# Antibody Fv design against a GreA/GreB C-terminal domain-containing protein from Paenibacillaceae

Every structure and outcome on this page is a structure prediction model's view of the interface; nothing here is a laboratory measurement.

Target sequence: MRSTMNRSSQWVTEKQAMLEQLMALEDIRSKQIEQYVLQHTIEHKRLEQLLDQYIKHIQALLAMNEPPREQLVLLNHEIEIEYVEDGFIDKLCIVLPHEIDPESGKISLLSPVGQQLLLAPLHGELDLETPAGLARIKIITISRAAA

Starting design, with the heavy chain (HC) and light chain (LC) each numbered sequentially: VH: QVQLPESGPRLVKPSETLSLTCSVSGESIRHIRYGWTWIRQHPGKGLEWIGNINHGGSANYSPSLKTRLTISIDTSKNQFYLRLNSATAADTAVYYCARGRHGFYSSGNSYDGMDVWGQGTTVTVSS VL: DIVMTQSPLSLPVTPGEPASISCRSSQSLQIIPGLNSLDWYLQKPGQSPQLLIYLASYRASGVPDRFSGSGSGTYFTLKISRVEAEDVGVYYCMQSFQYPPTFGQGTKVEIK

Here is the predicted structure of the unmutated complex.
């Protein structure tokens, strides 16, 4: 009862945050992608597709009465990723561009790494594209932002 | 705390190979997040980037030195190395090793900020 | 190669007063909106360089808050709000936007 109640309360709070984020995401899609595309044509298509997928996913989540079984990396989630090769763990949070903070691991959804981690499933493995090449990583934890 | 002492011969004869070692202590050289960098400084002059190497042995070189330059890494010894063939007097400098951190924000090929530096070692190329 | 040009090259300062150093790049250093691949280093006399500012405006760990960086695109500024005697040395900007990373010529800051 106590655990289920906490999940339900947190779900309502998460949905309220998602509603607020939708307006900011539409603004990014319509205004900031064009500015970014002038510099990086190939990334425009990828970023546009990601934003469309993410908005569609958020809209689907908003229609749900209970949180989904599968946790995915969403904006403002604190995540831990493990690099499989050396076991190093990074703590990150994907944020809107205005909220970037390198010292606290807040990385932009517009960045290449942020784009690849968004919507990744908890415990999922993926090949993360970095300037140094591909890195095999695992999503170890996903924590919702404190209310 | 991370330390990056440089070591190697302080005097090198012209046409011979300049060889330096950077020994990494306080952390593993294997971390994918970090790159390992050589920088030099000629007497009375500014800083010059020489090259870097990642944990997997992929190296990038200054175009001006590339034909003579090899940077290598030995993760079992937690060390990385500089070899500069066919040394000339123009290679006389203080040589530094440094740790660069790859920020997840960058789309470039270089690391963001070199936050740990060795003490530097002076190499003189002279007959 | 991206050329980094610093101004001034020599900067005599009085302790307690502000100081400002500029750095201009031959190309934009913008990675994504709001983020630029530009570092500032200080090399004190007889010492190794130390990182002051990374990504144009983020202070490295342990760096006093009197140091601040700003700018975007091709023009960047390092400011010292109140110079102290320990701030003497040569300041370098560096771009890491593309290989090869390149430094500015340096700005020598001295007490006068």
């Amino acid at each position: 009862m106590r655990s289920t109640m906490n999940r339900s309360s947190q779900w309502v709070t998460e949905k309220q945050a998602m509603l607020e984020q939708l307006m900011a995401l539409e603004d990014i899609r319509s205004k900031q992608i064009e500015q970014y595309v002038l510099q990086h044509t190939i990334e425009h298509k990828r970023l546009e597709q990601l934003l469309d997928q993410y908005i569609k996913h958020i809209q689907a989540l908003l229609a749900m009465n209970e949180p989904p079984r599968e946790q995915l990396v969403l904006l403002n989630h604190e995540i831990e990723i493990e690099y499989v090769e050396d076991g190093f763990i990074d703590k990150l949070c994907i944020v809107l561009p205005h909220e970037i903070d390198p010292e606290s691991g807040k990385i932009s959804l517009l960045s290449p790494v942020g784009q690849q981690l968004l919507l990744a499933p908890l415990h999922g493995e993926l090949d993360l594209e970095t300037p140094a090449g591909l890195a095999r990583i695992k999503i170890i934890t996903i924590s919702r932002a404190a209310a | 705390q991370v330390q990056l002492p440089e070591s190697g011969p302080r005097l090198v004869k012209p046409s011979e190979t300049l060889s330096l070692t950077c020994s990494v202590s306080g952390e593993s050289i294997r971390h994918i997040r970090y790159g390992w960098t050589w920088i030099r400084q000629h007497p009375g002059k500014g800083l010059e980037w020489i090259g870097n190497i990642n944990h997997g042995g992929s190296a990038n070189y200054s175009p001006s030195l590339k034909t003579r330059l090899t940077i290598s890494i030995d993760t079992s010894k937690n060390q990385f190395y500089l070899r500069l063939n066919s040394a000339t007097a123009a290679d006389t400098a203080v040589y530094y090793c440094a740790r660069g951190r790859h920020g997840f924000y960058s789309s470039g090929n270089s690391y963001d900020g070199m936050d740990v530096w060795g003490q530097g070692t002076t190499v003189t190329v002279s007959s | 190669d991206i050329v980094m040009t610093q101004s001034p090259l020599s900067l005599p300062v009085t302790p307690g007063e502000p100081a400002s150093i500029s750095c201009r790049s031959s190309q934009s250093l913008q990675i994504i909106p709001g983020l630029n691949s530009l570092d500032w280093y200080l090399q004190k006399p007889g010492q190794s360089p130390q990182l002051l500012i990374y990504l144009a405006s983020y202070r490295a760990s342990g760096v006093p808050d009197r140091f601040s960086g700003s700018g975007s695109g091709t023009y960047f500024t390092l400011k010292i709000s109140r110079v102290e005697a320990e701030d003497v040395g040569v300041y370098y900007c560096m771009q890491s936007f593309q290989y090869p990373p390149t430094f500015g010529q340096g700005t020598k800051v001295e007490i006068k």

## LC L35Q

L35 sits in CDR-L1 of the light chain, where it rests against target I100. The substitution swaps a greasy side chain for a polar one of similar length.

This design is expected to bind about as well as the starting design, which stays the best design so far. Q35 keeps the contact with I100 and adds a hydrogen bond to the backbone of target P97. The new bond probably offsets what is lost by placing a polar group against isoleucine.

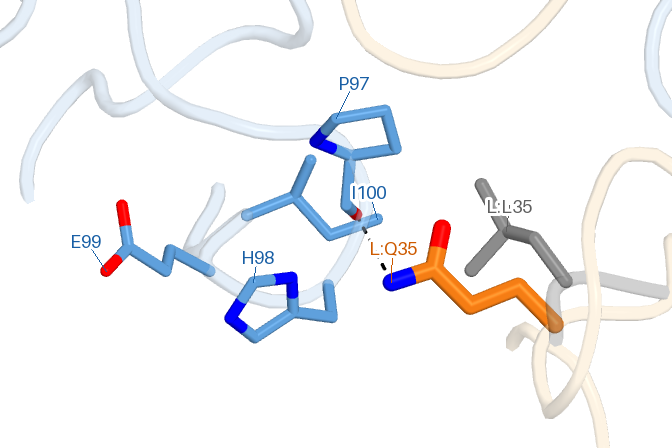
LC L35Q, with the old side chain in gray, the new one in orange and target residues P97, H98, E99 and I100 in blue. Each close-up shows one of several predicted models, with close polar atoms joined by dashes; a bond that most other predictions lack is treated as absent in the text.

## HC H102Y

H102 is in CDR-H3, the long central loop of the heavy chain, and it lies against target P131. The substitution puts a larger aromatic ring at the same place.

The change is computed to be favorable, and Y102 is carried forward in the best design so far. The tyrosine still covers P131 and now reaches target A132 as well. A bigger aromatic surface suits this small, nonpolar pair, which is the likely reason for the gain.

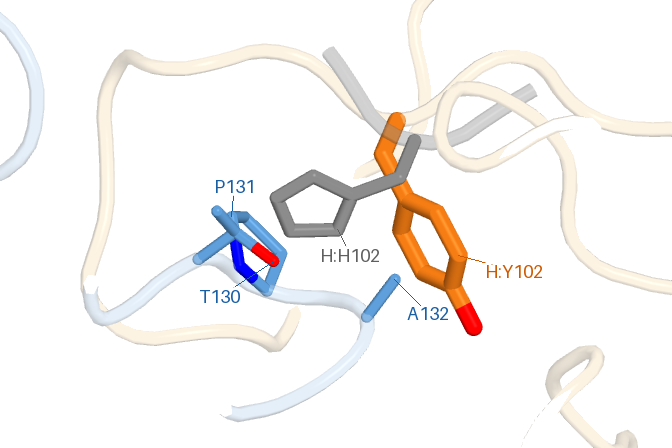
HC H102Y beside target residues T130, P131 and A132.

## LC I32V

I32 is a CDR-L1 residue that contacts target I100 in the best design so far. Valine has the same greasy character but is one carbon smaller.

No real difference is predicted, so I32 stays. V32 keeps the contact with I100, and the two side chains are probably too alike for the trim to matter.

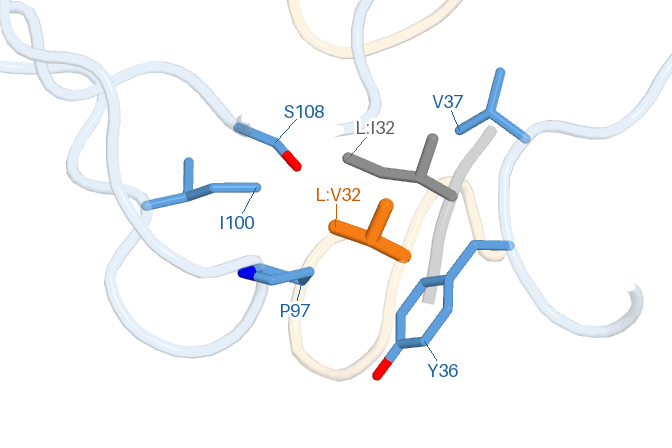
LC I32V near target residues Y36, V37, P97, I100 and S108.

## LC I31W

I31, next door in CDR-L1, makes no lasting contact with the target. Tryptophan is far larger and could in principle reach further.

The design is computed to be neutral against the best so far, and I31 is kept. W31 only grazes target Q39. Added size seems to bring little here because it finds no substantial surface to cover.

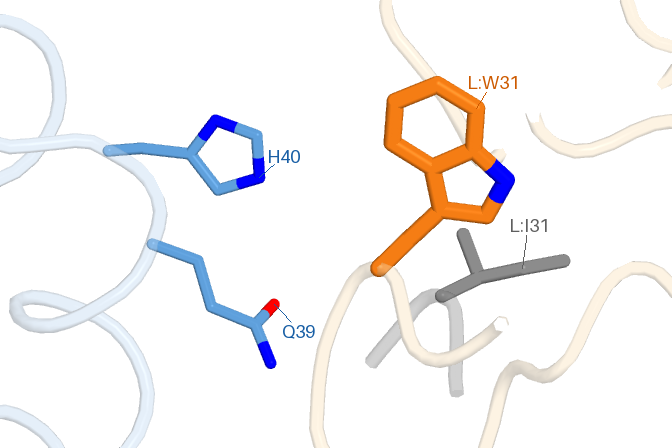
LC I31W near target residues Q39 and H40.

## LC F97I

F97 belongs to CDR-L3 and has no lasting target contact. Isoleucine removes the aromatic ring but stays nonpolar.

This design is expected to be neither stronger nor weaker, and F97 remains. I97 does not settle against the target either, which fits the flat result.

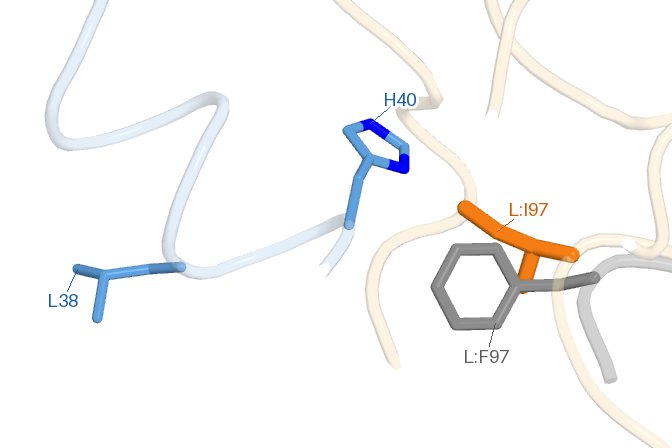
LC F97I near target residues L38 and H40.

## HC G108S

G108 lies further along CDR-H3 and makes only a light contact with target P131. Serine adds a small polar side chain.

Predicted binding is essentially unchanged, and G108 stays in the best design so far. S108 touches P131 just as lightly, so the added hydroxyl appears to have little to do.

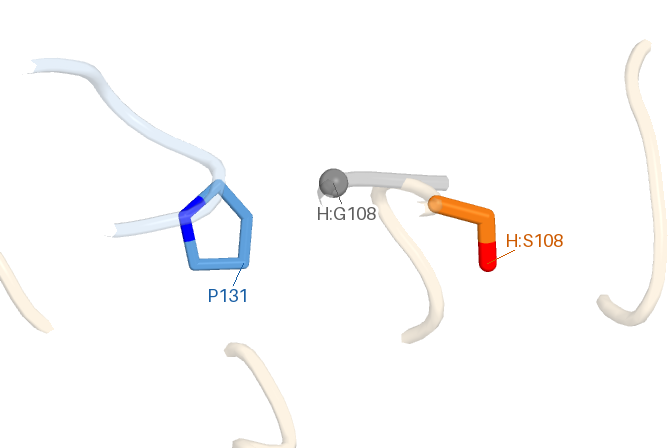
HC G108S beside target residue P131.

## HC R33Y

R33 sits in CDR-H1, where it lies against target D90 and forms a salt bridge with it. Tyrosine keeps some bulk but carries no positive charge.

This design is expected to be a far weaker binder, and R33 is retained. The model finds no reliable placement for the variant, so its new contacts cannot be read. The likely cause is the lost charge pairing: tyrosine cannot form a salt bridge with D90.

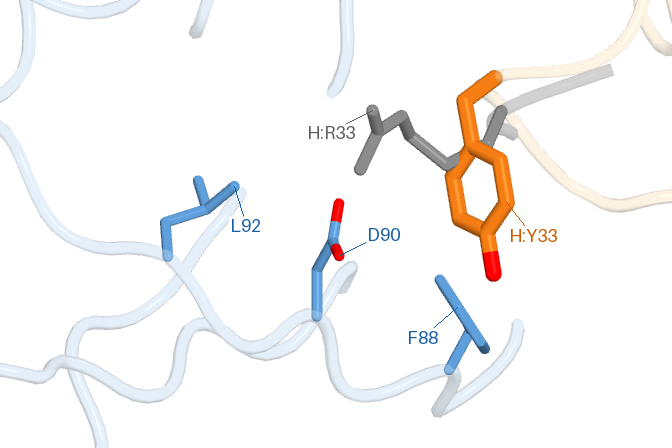
HC R33Y laid onto the earlier design's pose, with target residues F88, D90 and L92.

## HC H31N + HC I32P + LC I31L

Two of these substitutions are neighbors in CDR-H1: H31 rests on target F88, and I32 on target Y83. The third, LC I31 in CDR-L1, has no lasting contact.

Together they are computed to be favorable, and all three are carried forward. N31 keeps its place on F88, while P32 covers both Y83 and F88. HC S28 also comes to rest on F88, LC L31 brushes target T41, and HC Y105 gives up its contact with target P102. The fuller cover over F88 may explain the gain, but no variant separates the three changes.

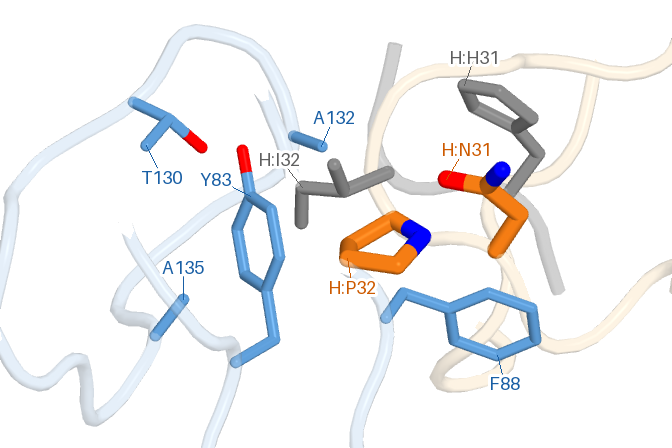
HC H31N and HC I32P near target residues Y83, F88, T130, A132 and A135.

## HC S28N + HC Y102F + LC Q30S

In the best design so far, S28 in CDR-H1 sits on target F88, Y102 in CDR-H3 covers target P131 and A132, and LC Q30 in CDR-L1 hydrogen-bonds to target Q39. Phenylalanine differs from tyrosine only in lacking the hydroxyl.

The combination is expected to be a weaker binder, and none of it is kept. N28 and F102 hold the same target contacts as before, and HC F104 gains one with target T130. S30, however, has no lasting contact, so the hydrogen bond to Q39 is gone. That loss may contribute, though the other two substitutions cannot be cleared.

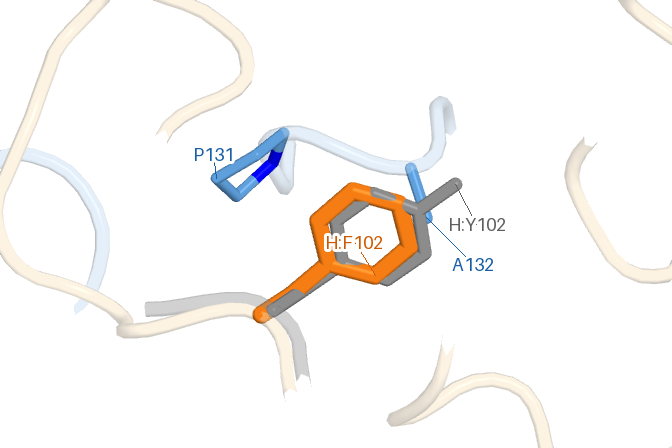
HC Y102F beside target residues P131 and A132.

## HC R30N

R30 is a CDR-H1 residue that lightly touches target D86 and F88. Asparagine is shorter and uncharged.

On its own, this substitution is computed to be unfavorable, so R30 stays. N30 has no lasting contact. HC R33 picks up F88, while HC S28 lets go of it. Losing a long, positively charged side chain near the acidic D86 is a plausible reason.

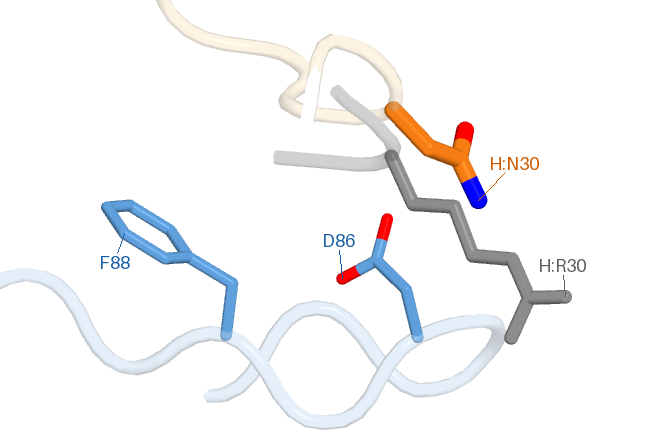
HC R30N near target residues D86 and F88.

## HC S28Y + HC G108S + HC D112T

S28 lies on target F88, G108 barely meets target P131, and D112, late in CDR-H3, has no lasting target contact. The set adds an aromatic ring, a small hydroxyl and a swap of acid for neutral threonine.

This design is expected to bind less well, and the best design so far is unchanged. Y28 still covers F88, S108 still only brushes P131, and T112 remains without a lasting contact. Elsewhere, HC F104 gains target T130, HC Y105 gains target P102 and LC I32 gains target S111. The contacts therefore do not explain the drop. G108S was neutral alone in an earlier design, which turns suspicion toward S28Y or D112T without deciding between them.

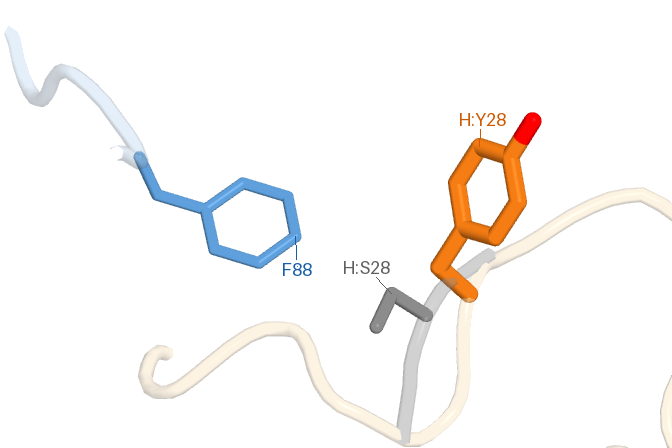
HC S28Y beside target residue F88.

## HC G108K

G108 is tried again, this time with a long, positively charged lysine in place of the glycine that lightly touches target P131.

The outcome is predicted to be level with the best design so far, and the glycine stays. K108 has no lasting target contact. Since the original contact was slight, there was probably little to lose.

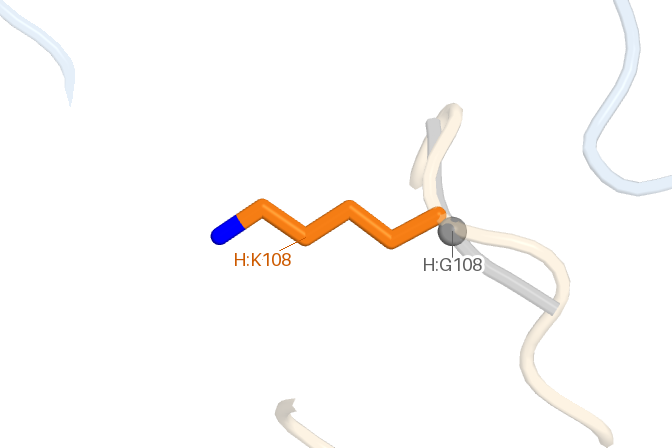
HC G108K, with no target residue close enough to be drawn.

## HC H55K + HC S106R + HC G108R

H55, in CDR-H2, has no lasting target contact. In CDR-H3, S106 lightly touches target P112 and P131, and G108 lightly touches P131. All three substitutions introduce a long, basic side chain.

The set is computed to be unfavorable and is dropped. K55 does form salt bridges with target E85 and D86, and LC Y54 gains a hydrogen bond to target E103. R106 and R108 make only the same slight contacts as before, and HC S28 leaves F88. New charge pairs evidently do not guarantee a better prediction, and the contacts do not show which substitution is at fault.

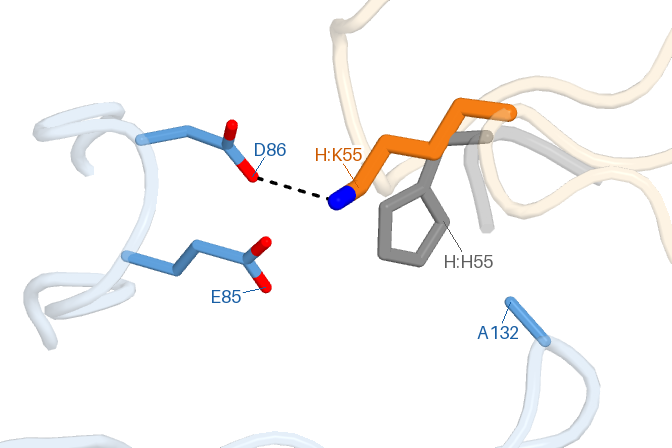
HC H55K near target residues E85, D86 and A132.

## HC S28A

S28 is tested alone here. It rests on target F88, and alanine removes its hydroxyl while keeping the side chain small.

The design is expected to perform on a par with the best so far, and S28 is kept. A28 still sits on F88, and HC R30 gains a hydrogen bond to the backbone of target D86. The serine hydroxyl seems dispensable for covering this aromatic ring.

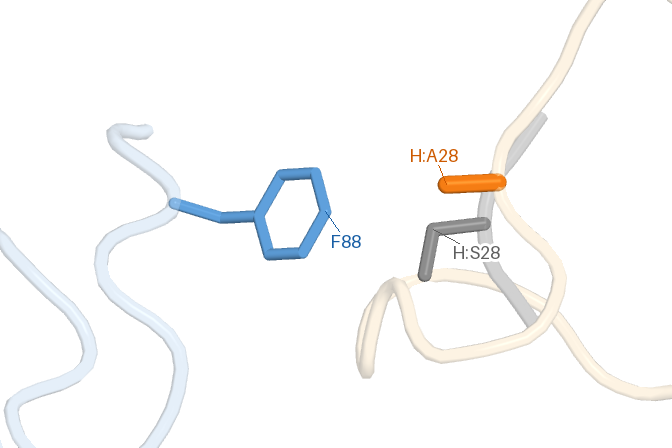
HC S28A beside target residue F88.

## LC L35V

L35 returns with a smaller nonpolar replacement. In the best design so far, the leucine rests on target I100.

This design is expected to be a stronger binder, and V35 is carried forward. V35 itself barely meets I100, but its surroundings gain contacts: LC I32 with target S111, LC P33 with target L110, and LC Y54 through a hydrogen bond to target E103. The smaller side chain may leave room for these neighbors to settle better.

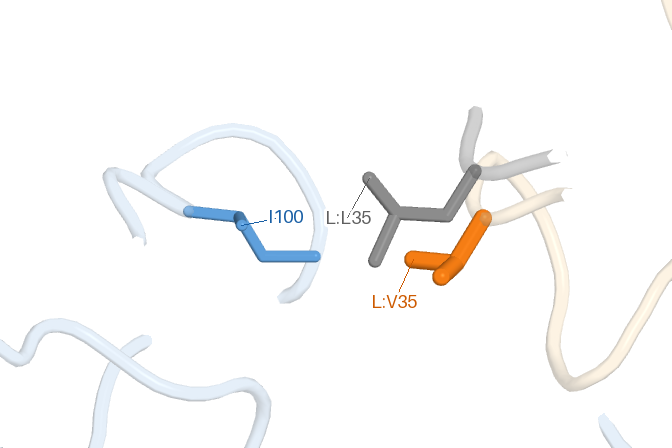
LC L35V beside target residue I100.

## The resulting design

The last design is the best overall. It carries HC H31N, HC I32P, HC H102Y, LC I31L and LC L35V, and is expected to be a far stronger binder than the starting design. The model is only moderately confident in its interface.

Final design: VH: QVQLPESGPRLVKPSETLSLTCSVSGESIRNPRYGWTWIRQHPGKGLEWIGNINHGGSANYSPSLKTRLTISIDTSKNQFYLRLNSATAADTAVYYCARGRYGFYSSGNSYDGMDVWGQGTTVTVSS VL: DIVMTQSPLSLPVTPGEPASISCRSSQSLQLIPGVNSLDWYLQKPGQSPQLLIYLASYRASGVPDRFSGSGSGTYFTLKISRVEAEDVGVYYCMQSFQYPPTFGQGTKVEIK

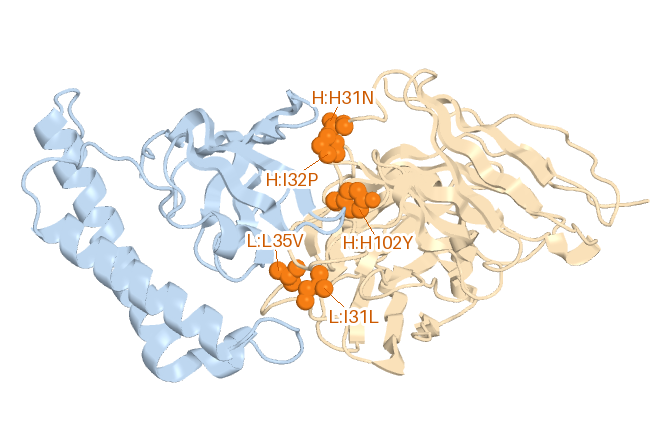
The whole final complex, with the target in pale blue, the binder in pale orange and the side chains that differ from the start as orange spheres.

## What this target wants from a binder

The predictions most clearly favor a positive charge at HC 33, facing target D90. Arginine forms a salt bridge there, and its replacement by tyrosine gives the largest predicted loss. Arginine at HC 30, near D86, is also worth keeping, since asparagine is unfavorable.

Around target F88 and Y83, CDR-H1 does well with compact side chains. N31 and P32 arrive in a favorable set, though their separate shares are unknown. At HC 28, serine and alanine serve equally; asparagine and tyrosine appear only in unfavorable combinations, so they are doubtful rather than excluded.

In CDR-H3, position 102 favors tyrosine over histidine against P131 and A132. Phenylalanine remains unresolved. F104, which sits on target L92, I107 and V113, and Y105, on I100 and S111, look like important nonpolar and aromatic contacts, but neither was varied.

On the light chain, nonpolar I32 and P33 meet target L110, with Y54, L55 and Y58 around P102. Valine does as well as isoleucine at 32, while 35 favors a small nonpolar side chain, with valine ahead of leucine and glutamine no better than leucine.

The predictions give little reason to spend substitutions where contact is slight or absent, such as HC 108 or LC 97. They also caution against adding basic residues simply because acidic target residues lie nearby: the set containing H55K gains salt bridges and is still expected to bind less well.